A nanobody against an antibiotic biosynthesis monooxygenase, followed mutation by mutation

The target is an antibiotic biosynthesis monooxygenase from Oceanidesulfovibrio, possibly one domain of the full protein. Its family is made up of small enzymes, named for members that help make antibiotics. The binder is a nanobody of 122 residues. All structures and outcomes here are computed, not measured, and the predicted effects on binding may be wrong.

Target sequence: MVMSDDAVIVLAMLTFKNGLPREVRDFLPELVAKTRAEAGCIRYVPHLPSENDSKLYFHEEWENATALEKHAASEHLKKFRELAAPHLVDGKSDVTLWRAIA
Starting nanobody: QVQLQESGGGSVQAGGSLTLSCAASGYTSDTFYMGWFRQAPGKENEGVAAIGLLSGDATYADSVKGRFTISRDNAKDTVYLRMNSLKPEDTAIYYCASGAGIPLKPEDVDYWGQGTQVTVSS

Predicted complex (target, then binder):
Amino acid sequence: MVMSDDAVIVLAMLTFKNGLPREVRDFLPELVAKTRAEAGCIRYVPHLPSENDSKLYFHEEWENATALEKHAASEHLKKFRELAAPHLVDGKSDVTLWRAIA
Amino acid sequence: QVQLQESGGGSVQAGGSLTLSCAASGYTSDTFYMGWFRQAPGKENEGVAAIGLLSGDATYADSVKGRFTISRDNAKDTVYLRMNSLKPEDTAIYYCASGAGIPLKPEDVDYWGQGTQVTVSS
């Protein structure tokens, strides 16, 4: 398992049917604070596009695969998913794993 | 859509061994764990074992620790449950499960398999 001991970069894009929902926006500070307090969280930054609020983009870095998996199972992420899911285009998000090239 | 297919169930005498397999297919970009649940007649559905698909870390129910081993083969998108020292109380329908978080509670499972019967005779 090459990724189990190496830092894991996550790029996650959520696309919303009618822009960023108020309940999701209002929960983001708690999500971010609790996520950044997790063991192994190196970076966790949500972004909006510069000119609209139709997408939410997470740039994340985790010390290893175990840290990411624990994050995926956290109560604060579970709550975020529950709040966001009804509002997502096609009910899905685009989550991909990356490694640094330079 | 993730699809899960179990195999390897059957009948065995107490003290024997069986290995269950669960093959995954479909889109799994949001799936970080796979695991096994079981339901015996008259009992609630209970989590048995789970494995992190990236880390390989395993978690077990107390009732099976030391007897069961969960493992995976990423090249084949397959998870295995090796069951040793089987007891009559291990008799149940075994279900493969997957999700974003550890699927130790049935309500946390995103995708279920169809189930495979394991019967352990005295």

Residues are numbered sequentially along each chain. The site on the target is mostly helical, running from Ala65 to Arg81, with a strand edge (Asp94, Val95, Leu97) and a loop (Lys92, Ser93) beside it. It mixes small and greasy residues, such as Leu68 and Ala72, with charged ones: Glu69, Lys78 and Arg81. In the starting model, the nanobody's CDR2 gathers around the target's Glu69, its CDR1 lies against Leu68 and Ala72, and Asp108 in its CDR3 forms a salt bridge with Lys78.

The first step made two mutations in the nanobody: proline in place of Leu54 in CDR2 and threonine in place of Asp108 in CDR3. The pair ranked far worse, and the starting design remained the running best. Leu54 had hydrogen-bonded to the target's Glu69 through its backbone and touched Leu97, while Asp108 had paired with Lys78. Threonine carries no charge to keep that salt bridge, and proline may disturb the backbone, but the two effects cannot be separated here.

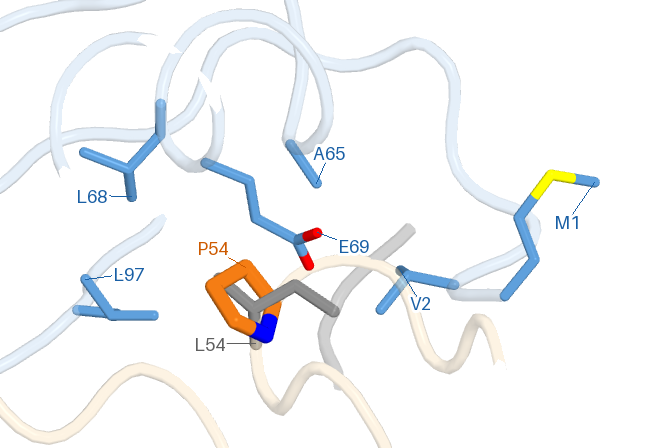
Close-up of proline (orange) in place of the nanobody's Leu54 (gray), with target residues including Glu69 and Leu97 in blue. These views use one predicted model apiece and draw its polar contacts as dashes; the discussion ignores those that don't recur across predictions.

The second step put proline in place of Leu53, next door in CDR2. It came out far behind in the prediction and was dropped. Leu53's one listed contact was a backbone hydrogen bond to the target's Glu69. Proline lacks the usual backbone amide hydrogen and stiffens the chain, which probably upset this stretch of the loop.

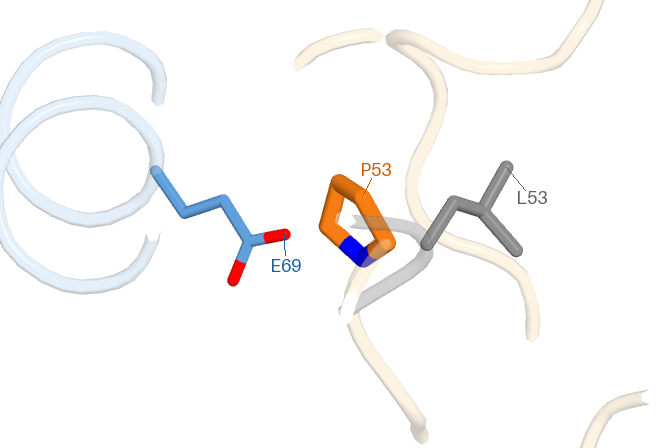
Close-up of proline in place of the nanobody's Leu53, laid onto the earlier design's pose, with the target's Glu69.

Next came isoleucine in place of Leu54. It ranked about level with the running best, which was kept. Isoleucine held the backbone hydrogen bond to the target's Glu69 and the contact with Leu97, and it touched Ala65 as well, though neighboring Ser55 lost its contact with Thr66. The two side chains are similar in size and greasiness, which likely explains the near tie.

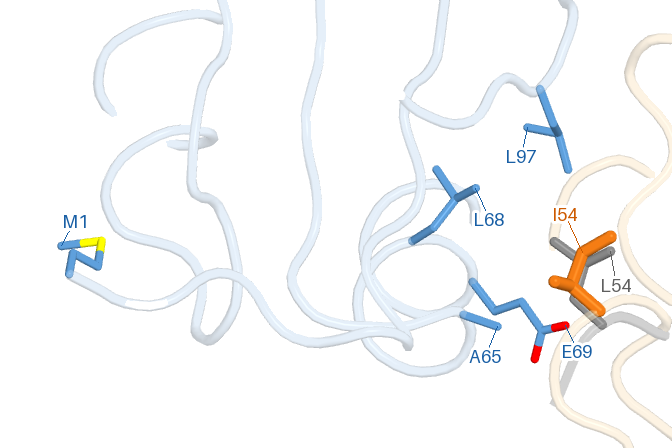
Close-up of isoleucine in place of the nanobody's Leu54, with target residues including Ala65, Glu69 and Leu97.

The fourth step changed two CDR1 residues, with aspartate in place of Thr28 and isoleucine in place of Thr31. Together they were predicted to boost binding, and both were carried forward. Neither position had a steady contact with the target before or after, so the contacts do not explain the gain, nor do they show which mutation mattered.

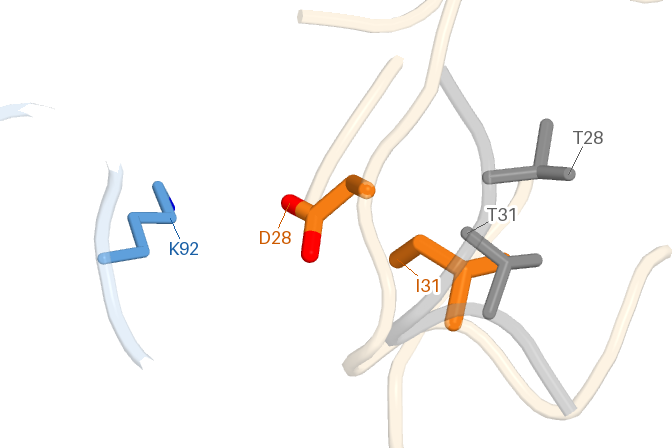
Close-up of aspartate in place of Thr28 and isoleucine in place of Thr31 in the nanobody, with the target's Lys92.

Proline in place of Phe32, also in CDR1, followed. This mutation was expected to hurt badly, and the running best stood. Phe32 had rested its ring against the target's Leu68, Glu69 and Ala72. Proline is smaller and has no aromatic ring, so much of that greasy contact was probably lost.

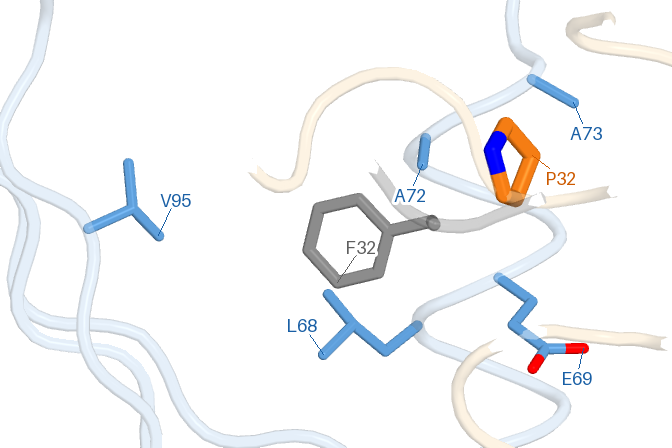
Close-up of proline in place of the nanobody's Phe32, with target residues including Leu68, Glu69 and Ala72.

In the sixth step, threonine took the place of Ser55 in CDR2. It ranked better and became part of the running best. Threonine kept both of serine's hydrogen bonds to the target's Glu69, one from the backbone and one from the side chain, along with the contacts to Ala65 and Thr66. Its extra methyl group plausibly adds to the fit, since it now also lies against Glu69. Elsewhere, the nanobody's Ala100 and Ile102 gained contacts with Arg81 and Ala73, while Asp57 lost its hydrogen bond to Thr66.

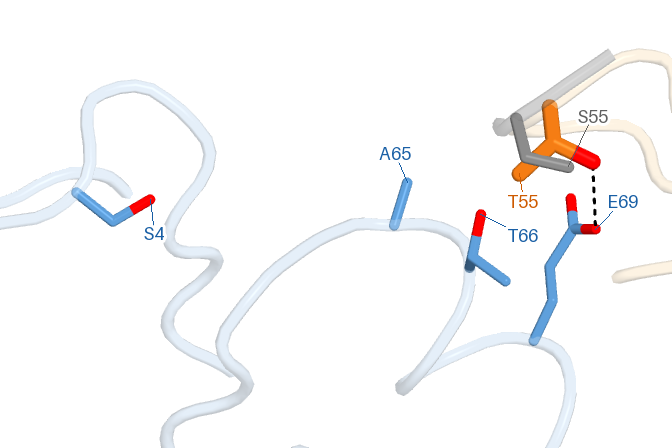
Close-up of threonine in place of the nanobody's Ser55, with target residues including Ala65, Thr66 and Glu69.

Asparagine in place of Gly101, in CDR3, was tried next. It was predicted to destabilize the complex severely, and it was not kept. Gly101 made only light contact with the target's Ala72, Ala73 and Arg81. A larger side chain may simply not fit where glycine sits so close to the helix.

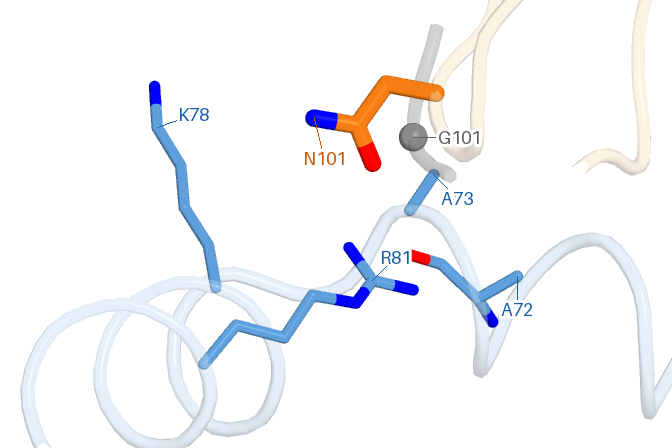
Close-up of asparagine in place of the nanobody's Gly101, with the target's Ala72, Ala73, Lys78 and Arg81.

The eighth step returned to position 55, with leucine in place of the newly adopted Thr55. It ranked far worse, so threonine stayed. Leucine is greasy and has no hydroxyl, so it cannot make the side-chain hydrogen bond to the target's Glu69 that serine and threonine both made.

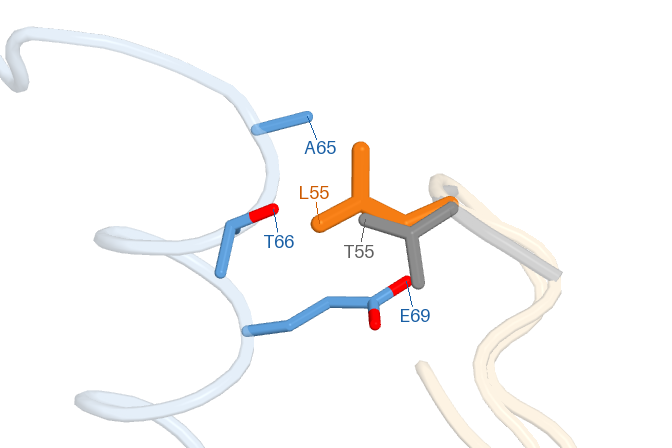
Close-up of leucine in place of the nanobody's Thr55, laid onto the earlier design's pose, with the target's Ala65, Thr66 and Glu69.

Two mutations then came together: isoleucine in place of Leu53 and aspartate in place of Gly101. The pair came out far behind in the prediction, leaving the running best as it was. Leu53 had its backbone hydrogen bond to the target's Glu69, and Gly101 its light touch on the helix. The modelling settled on no reliable placement for either new residue, so the blame cannot be divided.

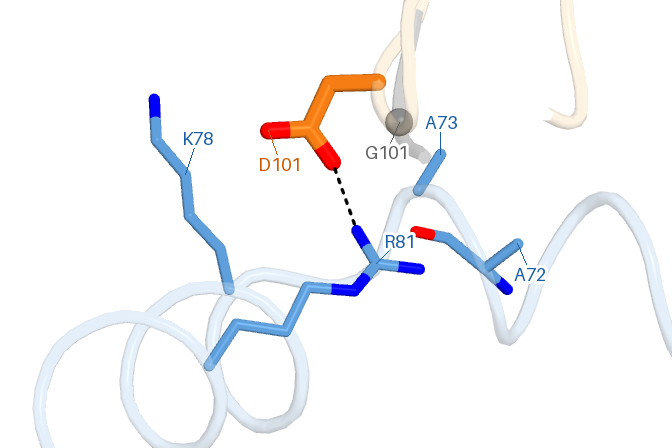
Close-up of aspartate in place of the nanobody's Gly101, with the target's Ala72, Ala73, Lys78 and Arg81.

The tenth step placed phenylalanine at position 30 in CDR1, in place of Asp30. It was predicted to diminish binding greatly and was set aside. Asp30 had hydrogen-bonded to the target's Ser93. Phenylalanine's side chain cannot form that bond, which is the likeliest cost.

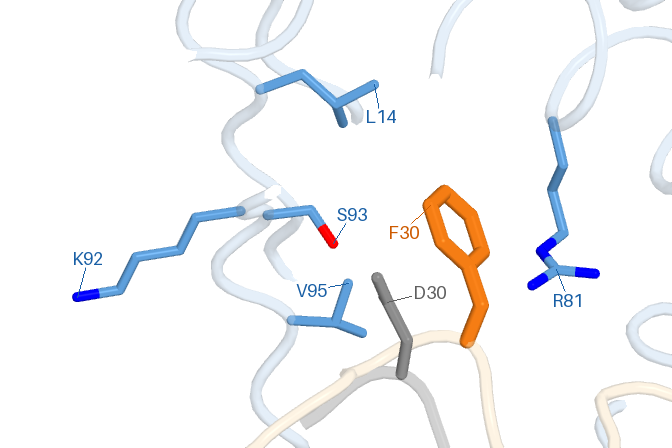
Close-up of phenylalanine in place of the nanobody's Asp30, with target residues including Lys92, Ser93 and Val95.

Next, serine in place of Gly52 was combined with proline in place of Thr55, both in CDR2. The double mutant ranked far worse and was not adopted. Gly52 only grazed the target's Glu69, whereas Thr55 held it with two hydrogen bonds. Proline has no hydroxyl to replace threonine's, but the part played by serine at position 52 remains unknown.

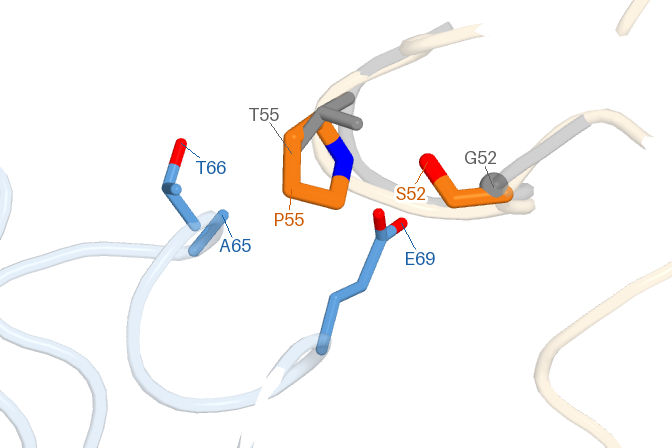
Close-up of proline in place of Thr55 and serine in place of Gly52 in the nanobody, laid onto the earlier design's pose, with the target's Ala65, Thr66 and Glu69.

Asparagine in place of Asp108, in CDR3, was the twelfth step. It was expected to hurt severely, and aspartate was retained. Asparagine is close to aspartate in size but neutral, so the likely loss is the salt bridge with the target's Lys78.

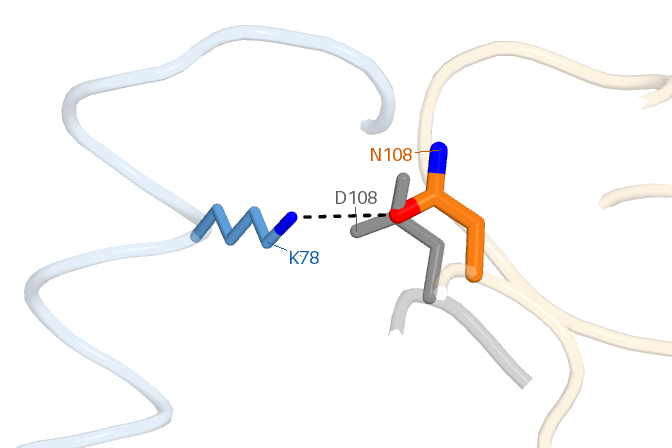
Close-up of asparagine in place of the nanobody's Asp108, with the target's Lys78.

The following step put glutamate in place of Leu54. The mutant ranked far worse than the running best, which kept its leucine. Leu54 was by now lying against the target's Ala65, Leu68 and Leu97, with its backbone bonded to Glu69. A negative charge suits neither those greasy neighbors nor the nearby Glu69, which probably repels it.

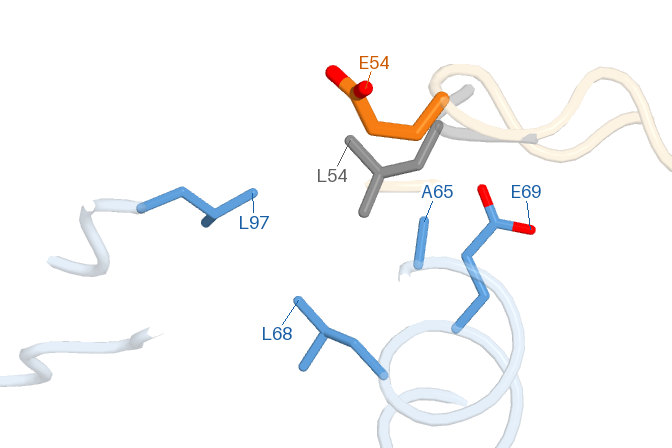
Close-up of glutamate in place of the nanobody's Leu54, laid onto the earlier design's pose, with the target's Ala65, Leu68, Glu69 and Leu97.

Position 30 was then revisited, with asparagine in place of Asp30. This was predicted to stabilize the complex, and the mutation was carried forward. Asparagine kept the hydrogen bond to the target's Ser93 and added one from its side chain to that residue's backbone. The extra bond is a reasonable explanation for the gain.

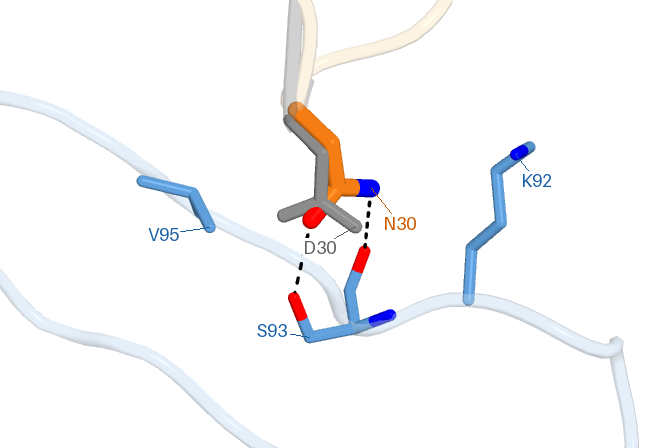
Close-up of asparagine in place of the nanobody's Asp30, with the target's Lys92, Ser93 and Val95.

Leucine in place of Phe32 came next. It came out far behind in the prediction, and phenylalanine stayed. The ring had been resting on the target's Leu68 and Ala72. Leucine is greasy too, so greasiness alone seems not to be enough; the breadth of the aromatic ring probably matters.

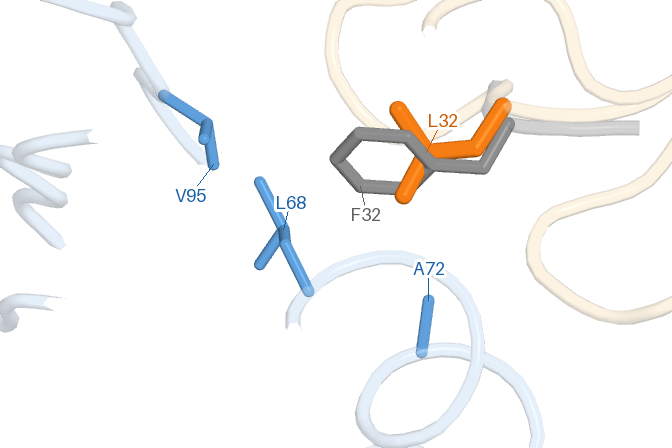
Close-up of leucine in place of the nanobody's Phe32, with the target's Leu68, Ala72 and Val95.

The sixteenth step paired glycine in place of Ser29, in CDR1, with tyrosine in place of Gly52, in CDR2. Together they were predicted to weaken binding greatly, and neither was kept. Ser29's side chain had hydrogen-bonded to the backbone of the target's Val95, a bond glycine cannot make. Tyrosine is also far bulkier than glycine, so either change could be responsible.

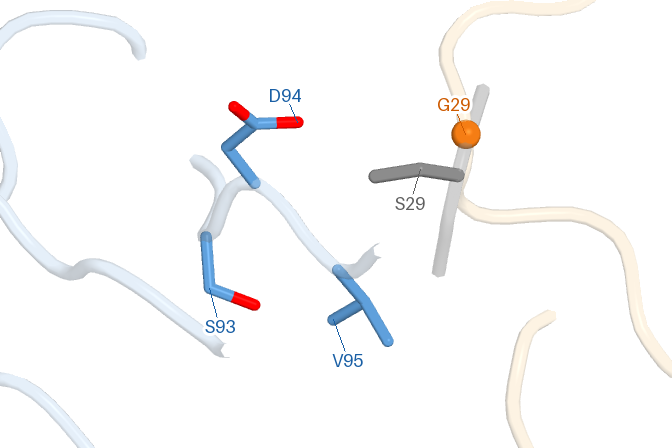
Close-up of glycine in place of the nanobody's Ser29, laid onto the earlier design's pose, with the target's Ser93, Asp94 and Val95.

That was the last step. The overall best is the design reached with asparagine at position 30, which also carries Asp28, Ile31 and Thr55. It ranked far better than the starting nanobody. In its final model, Asp28 forms a salt bridge with the target's Lys92, a contact not steadily present when that mutation was adopted.

Final nanobody: QVQLQESGGGSVQAGGSLTLSCAASGYDSNIFYMGWFRQAPGKENEGVAAIGLLTGDATYADSVKGRFTISRDNAKDTVYLRMNSLKPEDTAIYYCASGAGIPLKPEDVDYWGQGTQVTVSS

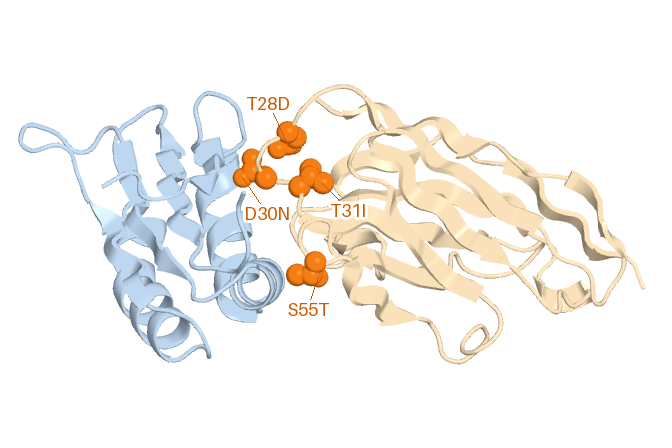
The whole final complex, with the target in pale blue, the nanobody in pale orange and the side chains that differ from the start as orange spheres.

Taken together, the predictions favor a nanobody that surrounds the target's Glu69 with CDR2. Position 55 wants a small side chain with a hydroxyl, threonine ahead of serine; leucine there was predicted to cost a great deal. Position 54 wants a greasy side chain, either leucine or isoleucine, and not a negative charge. Position 53 meets Glu69 through its backbone, and proline should be avoided there.

In CDR1, position 32 needs phenylalanine's aromatic ring against Leu68 and Ala72, since neither leucine nor proline could stand in for it. Position 30 wants a polar side chain that can bond to Ser93, with asparagine favored over aspartate and phenylalanine a poor choice. Aspartate at 28 and isoleucine at 31 helped as a pair, and the salt bridge with Lys92 makes a negative charge at 28 look sensible, though it was never tested alone.

In CDR3, position 108 needs a negative charge facing Lys78, and Gly101 is best left small, as asparagine there was predicted to be very harmful. Keeping Ser29 and Gly52 is the cautious choice, because changes to them failed only in company with other mutations.